The target is tRNA lysidine(34) synthetase TilS from Gammaproteobacteria, possibly a single domain of it.

Target sequence: LGELPASLAQAELRQPAADEQVIVRFQAHGYHHVVGRAGGREMKKLWQELGVPPWQRERIPLIYYNQTLIAAPGLFITRAGAAGETQ

Starting antibody Fv, numbered sequentially along each chain: VH: EVKLEESGGGLVQAGGSMKLSCVASGFKLKKKAMNWVRQSPEKGLEWVAEIRKKKRNYATHYAESVKGRFSISRDDSRSTVYLQMNNLRAEDTGIYYCTRQRFLLLGQEYYWGQGTSVTVSS VL: DIVLTQSPASLAVSPGQRATISCRPSESRSEEEMALWNWFQQKPGQPPKLLIYAIAILQSGVPARFTGSGSGTDFSLNIHPMEEDDIAMYFCQQLQKGPQTFGGGTKLEIK

A model of the two together, with the target as the first chain:
């Protein structure tokens, strides 16, 4: 696992909305904006930046609210999954 | 240090009413959703009710077993959450915990009070 | 509401051996979209303490002898090696759908 920036040490996942189901998956696709990194990136590049080799990626639990990727605990939180000051 | 202190429990006859209080310290209550969870030897842990913060319109949610009988409320100025329990039944007997839950990137925070005991006699 | 059927209700395990506690939801999900599962430990006179969240992730400060897993519709907590400090009640919890619900509990004792 990569080392987390200090700004992420206290990052909180937003509470799901009433119409959101909390789902654990072991695959993620597409382009995401993660907290603490400039710009978005595809999942393959994100895994590479985090130092997660390909054979480990399928064993990392990923939290989704419905179809929205929220976080990989201990690794990253997406902007869509971050709690704002109103959470 | 986060503290949750429940009070107001005791013995009550079936059909009666009781109001529980949970005084929160160590954080700003107004920014947090709060929950009641109860526990009995026969049924274990049961979530009872949730109240969201003001920016979520103080939305409330209840377990089906208590809907229509229990009412959760909050007074953010007193850092206190309440549970009004009406038409109590023997199956409502248990220890009532006030809880605050947060999902953090590095883990889950799950704070519990020490609980207040409610006994509903028939 | 999702009902969690936890088994066994009581389990006695010799020190150093393996304890396994199972939890099954009343509504199935696929292995591709699993429920968010937590496990709690509760010692006498204390409120519950979170051990494992998101199926398999250990809460900070929880010993590595605790492991969690999920297989389709079955979720389990494994303790190996069993120690006297592990005598407690254990509860599963789902946070996937509807109101949060808990399993009925498993009393774990030393044999």
């Amino acid at each position: 696992l990569g080392e987390l920036p200090a700004s992420l040490a206290q990052a909180e996942l937003r509470q799901p909305a009433a119409d959101e189901q909390v789902i654990v998956r072991f695959q993620a696709h597409g382009y995401h904006h993660v907290v603490g990194r400039a710009g978005g990136r595809e999942m393959k590049k994100l895994w590479q930046e985090l130092g997660v080799p390909p054979w480990q990626r399928e064993r990392i639990p990923l939290i989704y609210y419905n179809q929205t990727l929220i976080a990989a605990p201990g690794l990253f939180i997406t902007r869509a999954g971050a709690a704002g000051e109103t959470q | 240090e986060v503290k949750l202190e429940e009070s107001g429990g005791g013995l009550v006859q079936a059909g009666g009413s009781m109001k529980l209080s949970c005084v929160a310290s160590g954080f700003k209550l107004k920014k947090k959703a709060m929950n009641w969870v109860r526990q009995s030897p026969e049924k274990g842990l049961e979530w009872v009710a949730e109240i969201r913060k003001k920016k979520r319109n103080y939305a409330t949610h209840y377990a089906e077993s208590v809907k229509g009988r229990f009412s959760i409320s909050r007074d953010d100025s007193r850092s206190t959450v309440y549970l009004q329990m009406n038409n109590l039944r023997a199956e409502d007997t248990g220890i009532y915990y006030c809880t605050r839950q947060r999902f953090l990137l590095l883990g889950q925070e799950y704070y519990w009070g020490q609980g207040t005991s409610v006994t509903v006699s028939s | 509401d999702i009902v969690l059927t936890q088994s066994p209700a009581s389990l006695a395990v010799s020190p150093g051996q393996r304890a396994t506690i199972s939890c099954r939801p009343s509504e199935s999900r696929s292995e591709e979209e699993m429920a968010l599962w937590n496990w709690f430990q509760q010692k006498p006179g204390q409120p519950p303490k979170l051990l494992i969240y998101a199926i398999a992730i250990l809460q900070s400060g929880v010993p590595a002898r605790f492991t969690g897993s999920g297989s389709g519709t079955d979720f389990s907590l494994n303790i190996h090696p069993m120690e006297e400090d592990d005598i407690a009640m254990y509860f599963c919890q789902q946070l996937q759908k509807g109101p949060q619900t808990f399993g009925g509990g498993t009393k774990l004792e030393i044999k």

All structures and binding effects described here are predicted by computation, and none is measured in a laboratory.

How does VH R56F, in CDR-H2, compare with the starting design, the first parent sequence?

Result: It ranks about the same, and the parent sequence stays. Neither arginine nor phenylalanine makes a lasting contact with the target, which may be why such different side chains are interchangeable here.

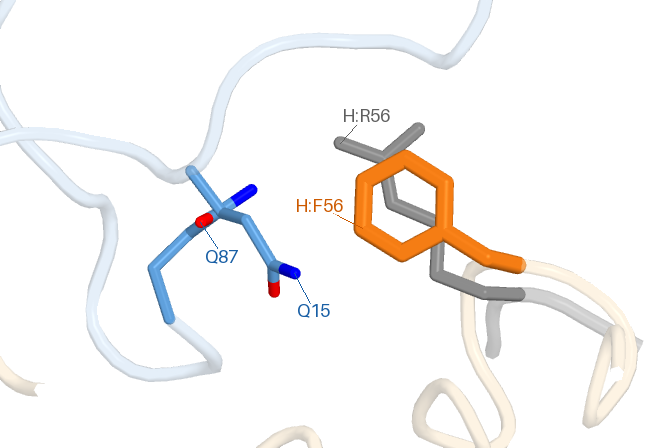
VH R56F is shown with target Q15 and Q87, with the old side chain gray, the new one orange and target residues blue. In every panel, a dashed line is a polar contact in that particular model; only those that persist from model to model count as bonds in the text.

What follows from VH A33P + R52H + L105K, one swap in each VH CDR?

Result: The candidate ranks far worse and cannot be placed reliably on the target. In the parent sequence, VH A33 grazes target Q15, VH R52 rests against it, and VH L105 nestles among target L8, A11, P73, F76 and I77. A charge in that nonpolar pocket is a plausible cause, though no swap is isolated.

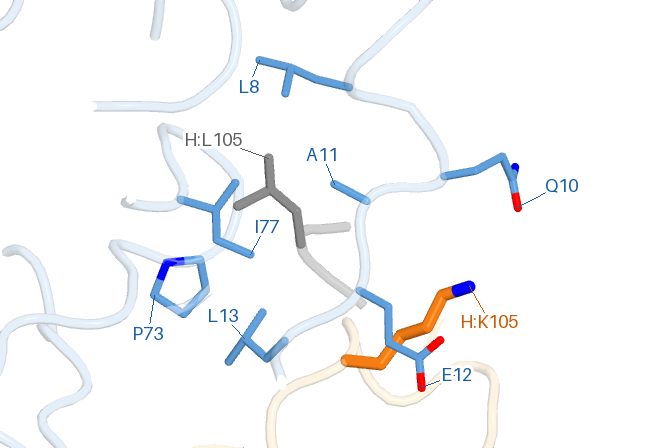
VH L105K is overlaid on the parent pose among target L8, A11, P73 and I77.

How does VH K53R + VH F103D + VL L36I fare, spanning CDR-H2, CDR-H3 and CDR-L1?

Result: It underperforms badly in silico, and its binding geometry is uncertain. Before the swaps, VH K53 hydrogen-bonds to the backbone of target Q87, VH F103 lies against target L13, and VL L36 covers target V22 and V24. Aspartate beside a leucine looks the poorest match, but any of the three may contribute.

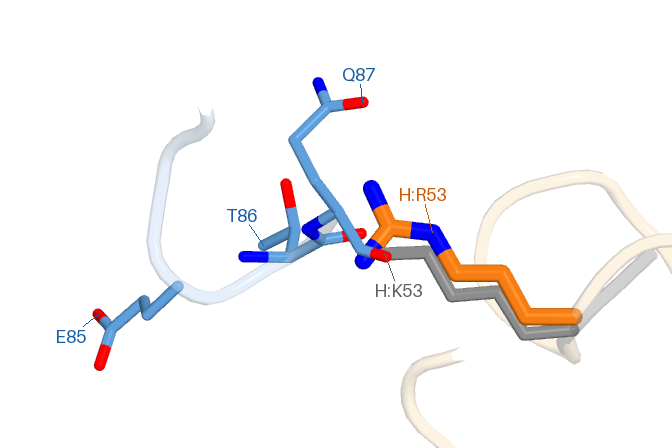
VH K53R is overlaid on the parent pose beside target E85, T86 and Q87.

Where does VH E50S + VL R29M + VL I55L rank, with swaps in CDR-H2, CDR-L1 and CDR-L2?

Result: Far worse, with no dependable model of the complex. The swaps replace the side chains that hydrogen-bond to target Q15 (VH E50) and target Q21 (VL R29), and reshape the one touching target V24 (VL I55). Their effects cannot be separated.

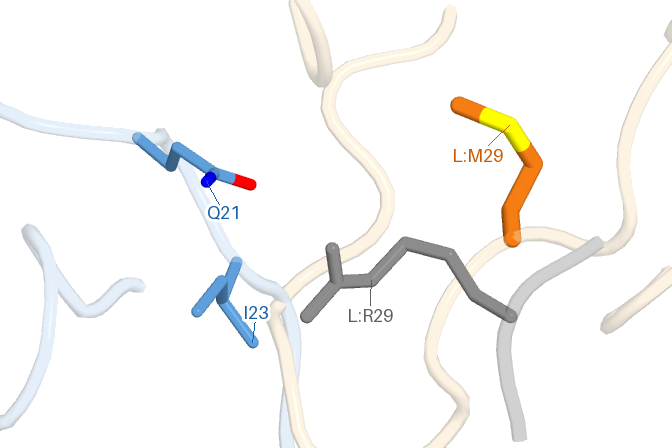
VL R29M is superimposed on the parent pose near target Q21 and I23.

What about VH E50R + VL Y53S + VL Q96R, in CDR-H2, the framework and CDR-L3?

Result: The combination is computed to be strongly unfavorable, and its placement is unresolved. Originally VH E50 hydrogen-bonds to target Q15, VL Y53 leans on target P73, and VL Q96 pairs backbones with target V22. The lost aromatic ring or the added positive charge could be responsible.

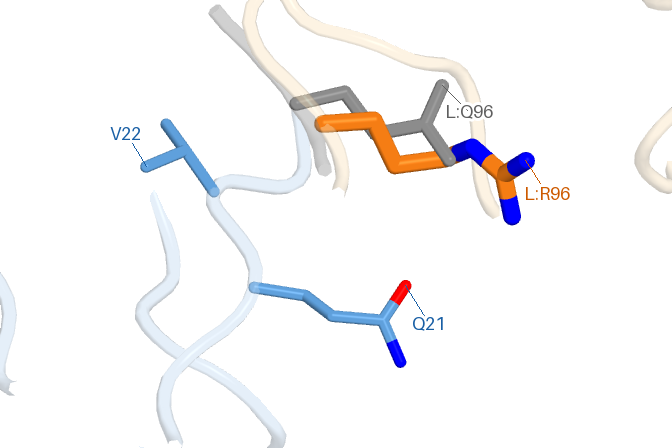
VL Q96R appears with target Q21 and V22.

What does VL R29F, in CDR-L1, do on its own?

Result: This candidate ranks far worse and yields no trustworthy pose. VL R29 hydrogen-bonds to target Q21 and lies along target I23. A phenylalanine side chain cannot supply that bond, which may matter in this particular parent sequence.

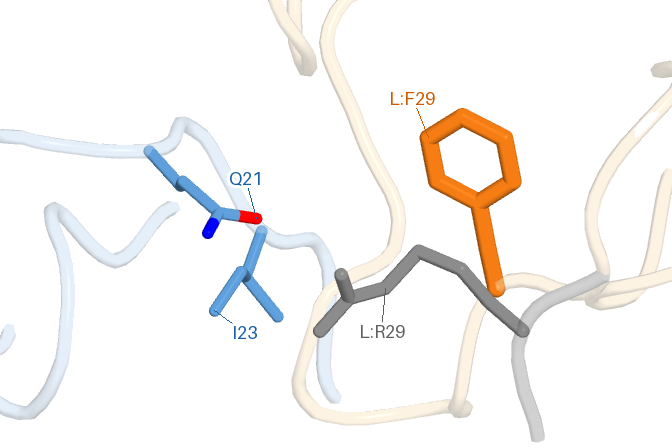
VL R29F is laid onto the parent pose beside target Q21 and I23.

How does the charge reversal VH E50K, in CDR-H2, turn out?

Result: The ranking is essentially unchanged, and the swap is not kept. Glutamate hydrogen-bonds to target Q15, whereas lysine only brushes it, and VH R52 loses its contact there too. These interactions therefore seem dispensable.

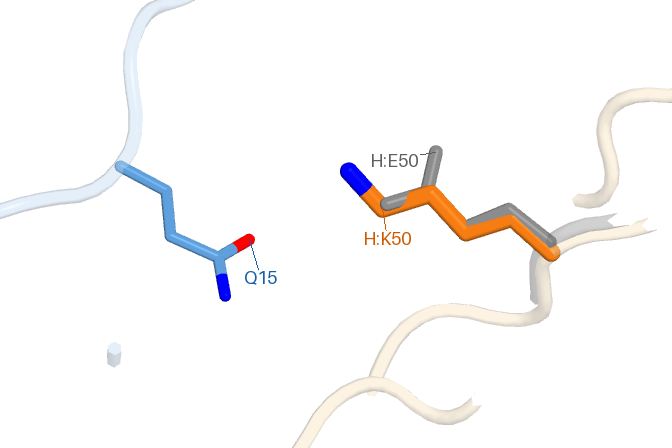
VH E50K is shown beside target Q15.

What does the opposite reversal, VH R52D, do in the same loop?

Result: It underperforms in silico. Arginine rests against target Q15, which the shorter aspartate scarcely reaches, while VH K55 gains a hydrogen bond to the backbone of target E85. The previous candidate loses the same arginine contact without penalty, so contacts alone do not explain this outcome.

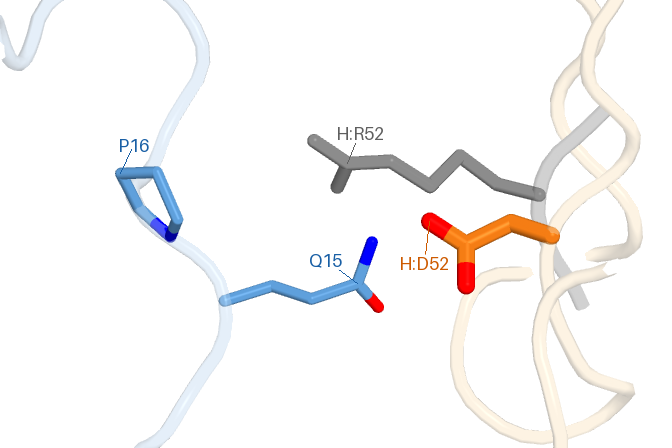
VH R52D is drawn with target Q15 and P16.

How does the design respond to VL A54W in CDR-L2?

Result: The swap is computed to be highly unfavorable. Alanine makes only glancing contact with target P61, and the tryptophan version has no reliable placement. There is probably too little room for so large a ring.

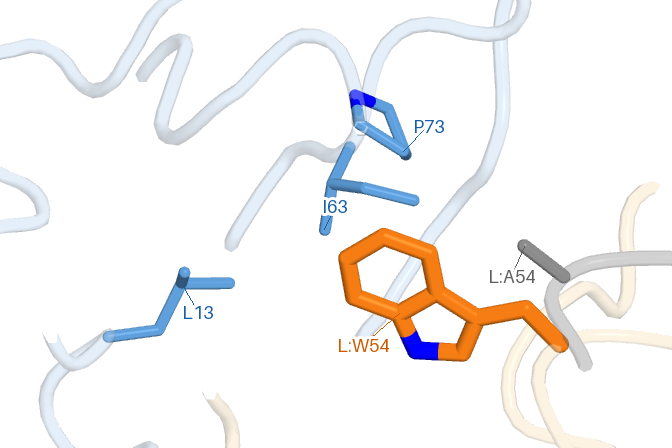
VL A54W appears with target L13, I63 and P73.

What is the effect of VH L106T in CDR-H3?

Result: The candidate ranks better and becomes the parent sequence. Leucine touches target L4 and A9, while threonine keeps only the A9 contact. Elsewhere, VL Q96 gains a hydrogen bond to target Q21. A smaller, more polar residue may suit this spot, although the local contacts do not explain the gain.

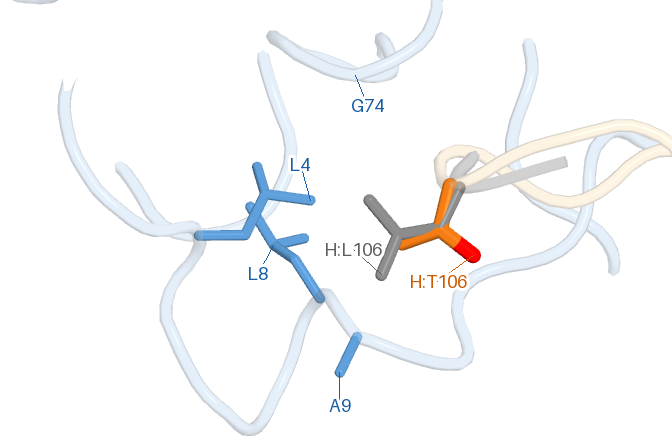
VH L106T is shown with target L4, L8, A9 and G74.

How does VH F103I, also in CDR-H3, compare with this new parent sequence?

Result: It ranks worse. Isoleucine preserves the backbone hydrogen bond and packing with target L13 but loses target I63, which phenylalanine reaches in this parent sequence. VL L36 picks up target I63, while VL Q96 loses its bond to target Q21. The ring's longer reach appears useful.

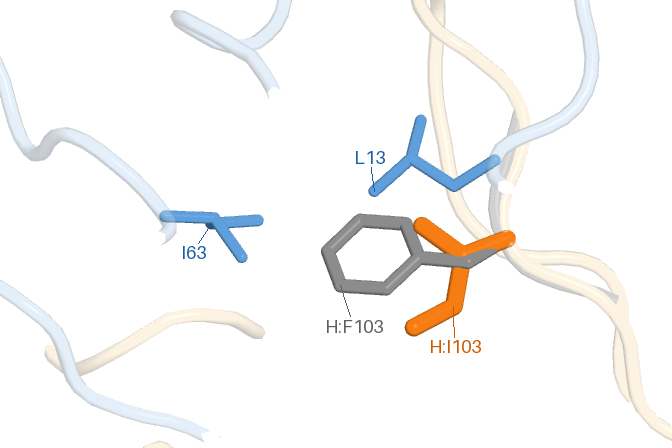
VH F103I is drawn beside target L13 and I63.

What happens with VH L105F in the same loop?

Result: The swap is computed to be unfavorable. Phenylalanine retains the backbone bonds to target A11 and G74 and the packing against target L4, L8, F76 and I77. It also presses on target A11, G74 and L75, but leaves target P73. The pocket may prefer an aliphatic shape, since touching more of it does not help.

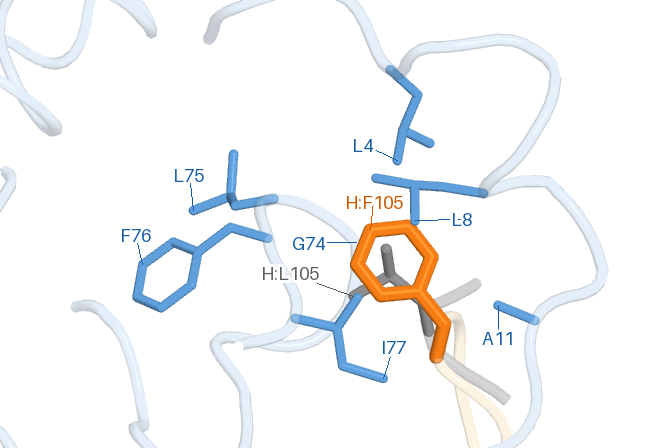
VH L105F is shown among target L4, L8, A11, G74, L75, F76 and I77.

How does VH R102N + VH F103H + VL Y53F perform, altering CDR-H3 and the VL framework?

Result: It underperforms severely in silico, leaving no convincing pose. In the parent sequence, VH R102 forms a salt bridge with target E12, VH F103 meets target L13 and I63, and VL Y53 touches target P73. Removing the charge pair and making the VH ring polar are both plausible costs, neither tested alone.

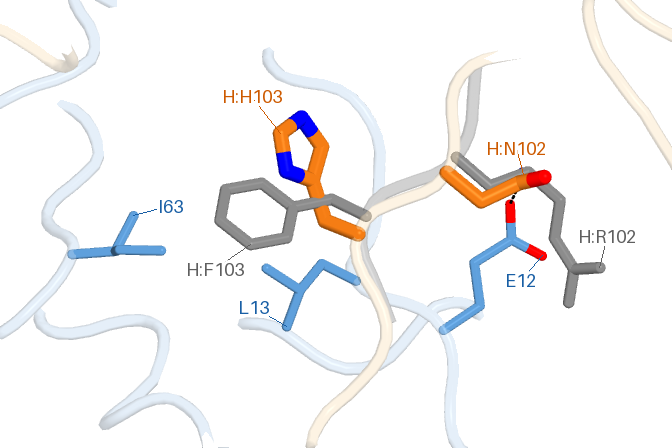
VH R102N + F103H appears with target E12, L13 and I63.

Where does VH K53T + VH L105I + VL R29Q land, across CDR-H2, CDR-H3 and CDR-L1?

Result: About level with the parent sequence, which is retained. Neither residue at VH 53 holds a persistent contact. VH I105 keeps the backbone bonds and stays in the pocket, trading packing against target L8 and P73 for A11, while VH L104 gains target Q10. VL Q29 only skims target Q21, without arginine's hydrogen bond or its contact with target I23. The swaps may each be mild or may offset one another.

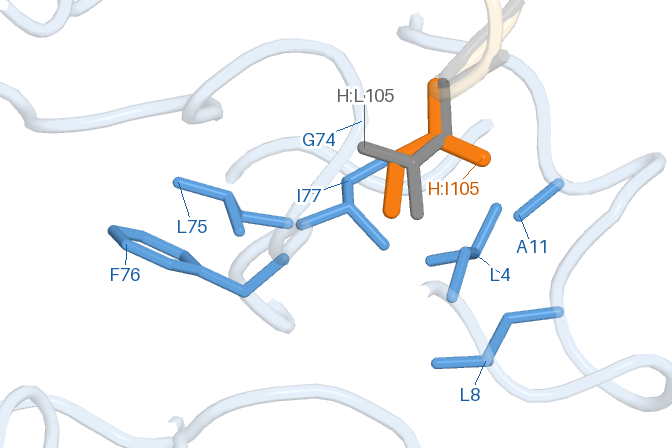
VH L105I is drawn among target L4, L8, A11, F76 and I77.

What comes of VL Q96H in CDR-L3?

Result: It outperforms the parent sequence in silico and takes its place. Glutamine's hydrogen bond to target Q21 gives way to packing against that residue. Histidine keeps the backbone pairing with target V22 and adds a hydrogen bond to the same backbone, while VH L105 gains packing against target A11. A ring that can both pack and hydrogen-bond seems well suited to this strand edge.

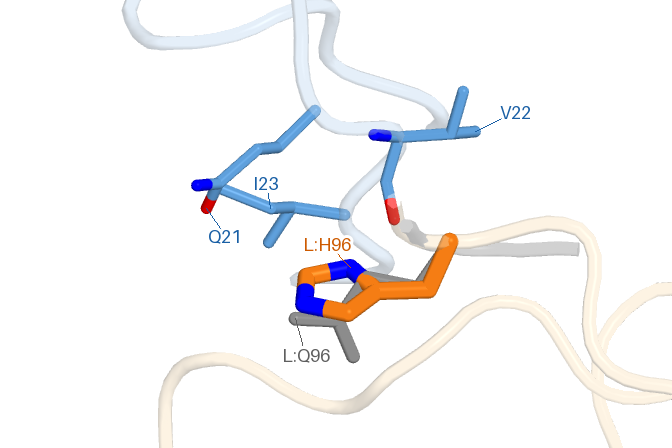
VL Q96H is shown with target Q21, V22 and I23.

With VL H96 in place, how does the CDR-H3 swap VH F103I fare?

Result: Again it ranks worse. Isoleucine holds on to target L13 but misses target I63. VH L105 also loses its packing against target A11, and VL E33 its salt bridge with target R25. The repeat strengthens the inference that phenylalanine fills this site better.

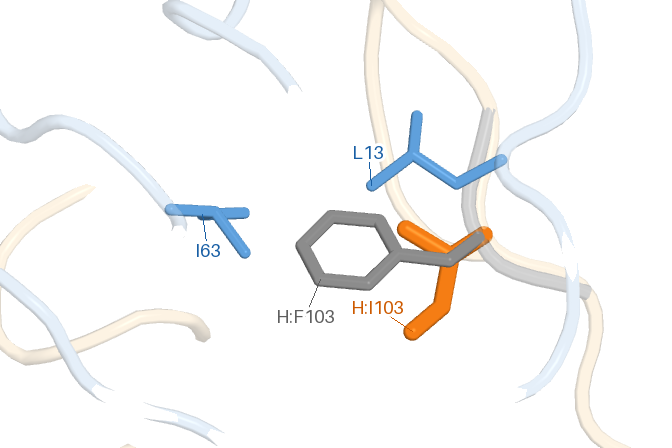
VH F103I appears next to target L13 and I63.

What is the outcome of VL R29F + M34L + A56I, in CDR-L1 and CDR-L2?

Result: The set is computed to be favorable, and all three swaps enter the parent sequence. VL I56 reaches target F26 and P61, where alanine has no stable contact. VL L34 keeps the backbone bond to target V24 but gives up methionine's contact with target F26, and VH F103 gains target P73. VL F29 loses the bond to target Q21 and finds no regular partner.

The new nonpolar packing may drive the gain, but no swap is isolated. VL R29F alone ranks far worse in the starting design, so its effect apparently depends on the surrounding sequence.

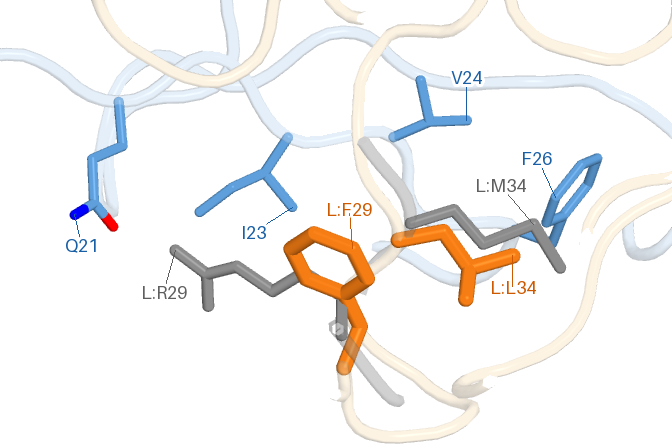
VL R29F + M34L is drawn with target Q21, I23, V24 and F26.

How does VL L36F, in CDR-L1, affect the ranking?

Result: It is computed to be about neutral and is not adopted. Both residues bond to the backbone of target V22 and sit against target V22 and V24. Phenylalanine also reaches target I63, with no evident benefit.

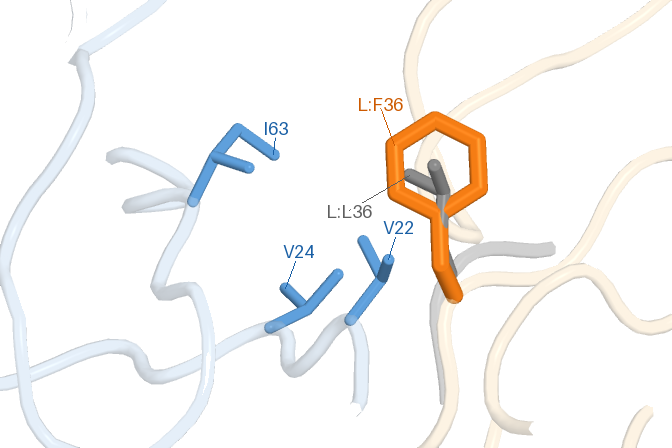
VL L36F is shown with target V22, V24 and I63.

The best design overall carries VH L106T and VL R29F + M34L + A56I + Q96H. It ranks far better than the start, and its interface is predicted with confidence.

Final sequence: VH: EVKLEESGGGLVQAGGSMKLSCVASGFKLKKKAMNWVRQSPEKGLEWVAEIRKKKRNYATHYAESVKGRFSISRDDSRSTVYLQMNNLRAEDTGIYYCTRQRFLLTGQEYYWGQGTSVTVSS VL: DIVLTQSPASLAVSPGQRATISCRPSESFSEEELALWNWFQQKPGQPPKLLIYAIIILQSGVPARFTGSGSGTDFSLNIHPMEEDDIAMYFCQQLHKGPQTFGGGTKLEIK

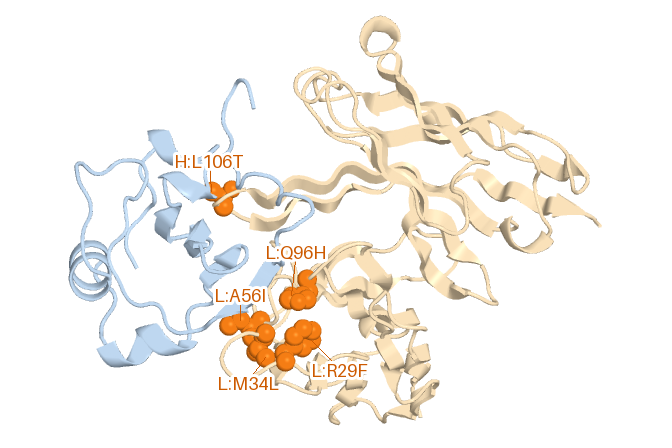
The whole final complex is shown with the target pale blue, the binder pale orange and the side chains that differ from the start as orange spheres.

Against this target, the predictions favor backbone pairing supported by well-fitted nonpolar side chains. In CDR-H3, VH 105 bonds to the backbones of target A11 and G74 and suits leucine, or possibly isoleucine, in the pocket lined by target L4, L8, P73, F76 and I77. VH 103 prefers phenylalanine against target L13 and I63, VH R102 supplies a positive partner for target E12, and VH 106 does better as threonine than as leucine.

On the VL side, positions 34, 36 and 96 pair with the backbone of the target strand carrying V22 and V24. Histidine is favored at VL 96, and either leucine or phenylalanine serves at VL 36. VL E33 offers a negative charge to target R25, while isoleucines at VL 55 to 57 cover target V24, F26, P61 and P73.

The predictions argue against tryptophan at VL 54, phenylalanine at VH 105, isoleucine at VH 103 and aspartate at VH 52. Charged or polar residues at VH 103 and 105 also look risky, though that evidence comes only from combined swaps. VH 50 and 56 each tolerate a very different side chain, and any swap at VL 29 is best judged in the sequence that will carry it.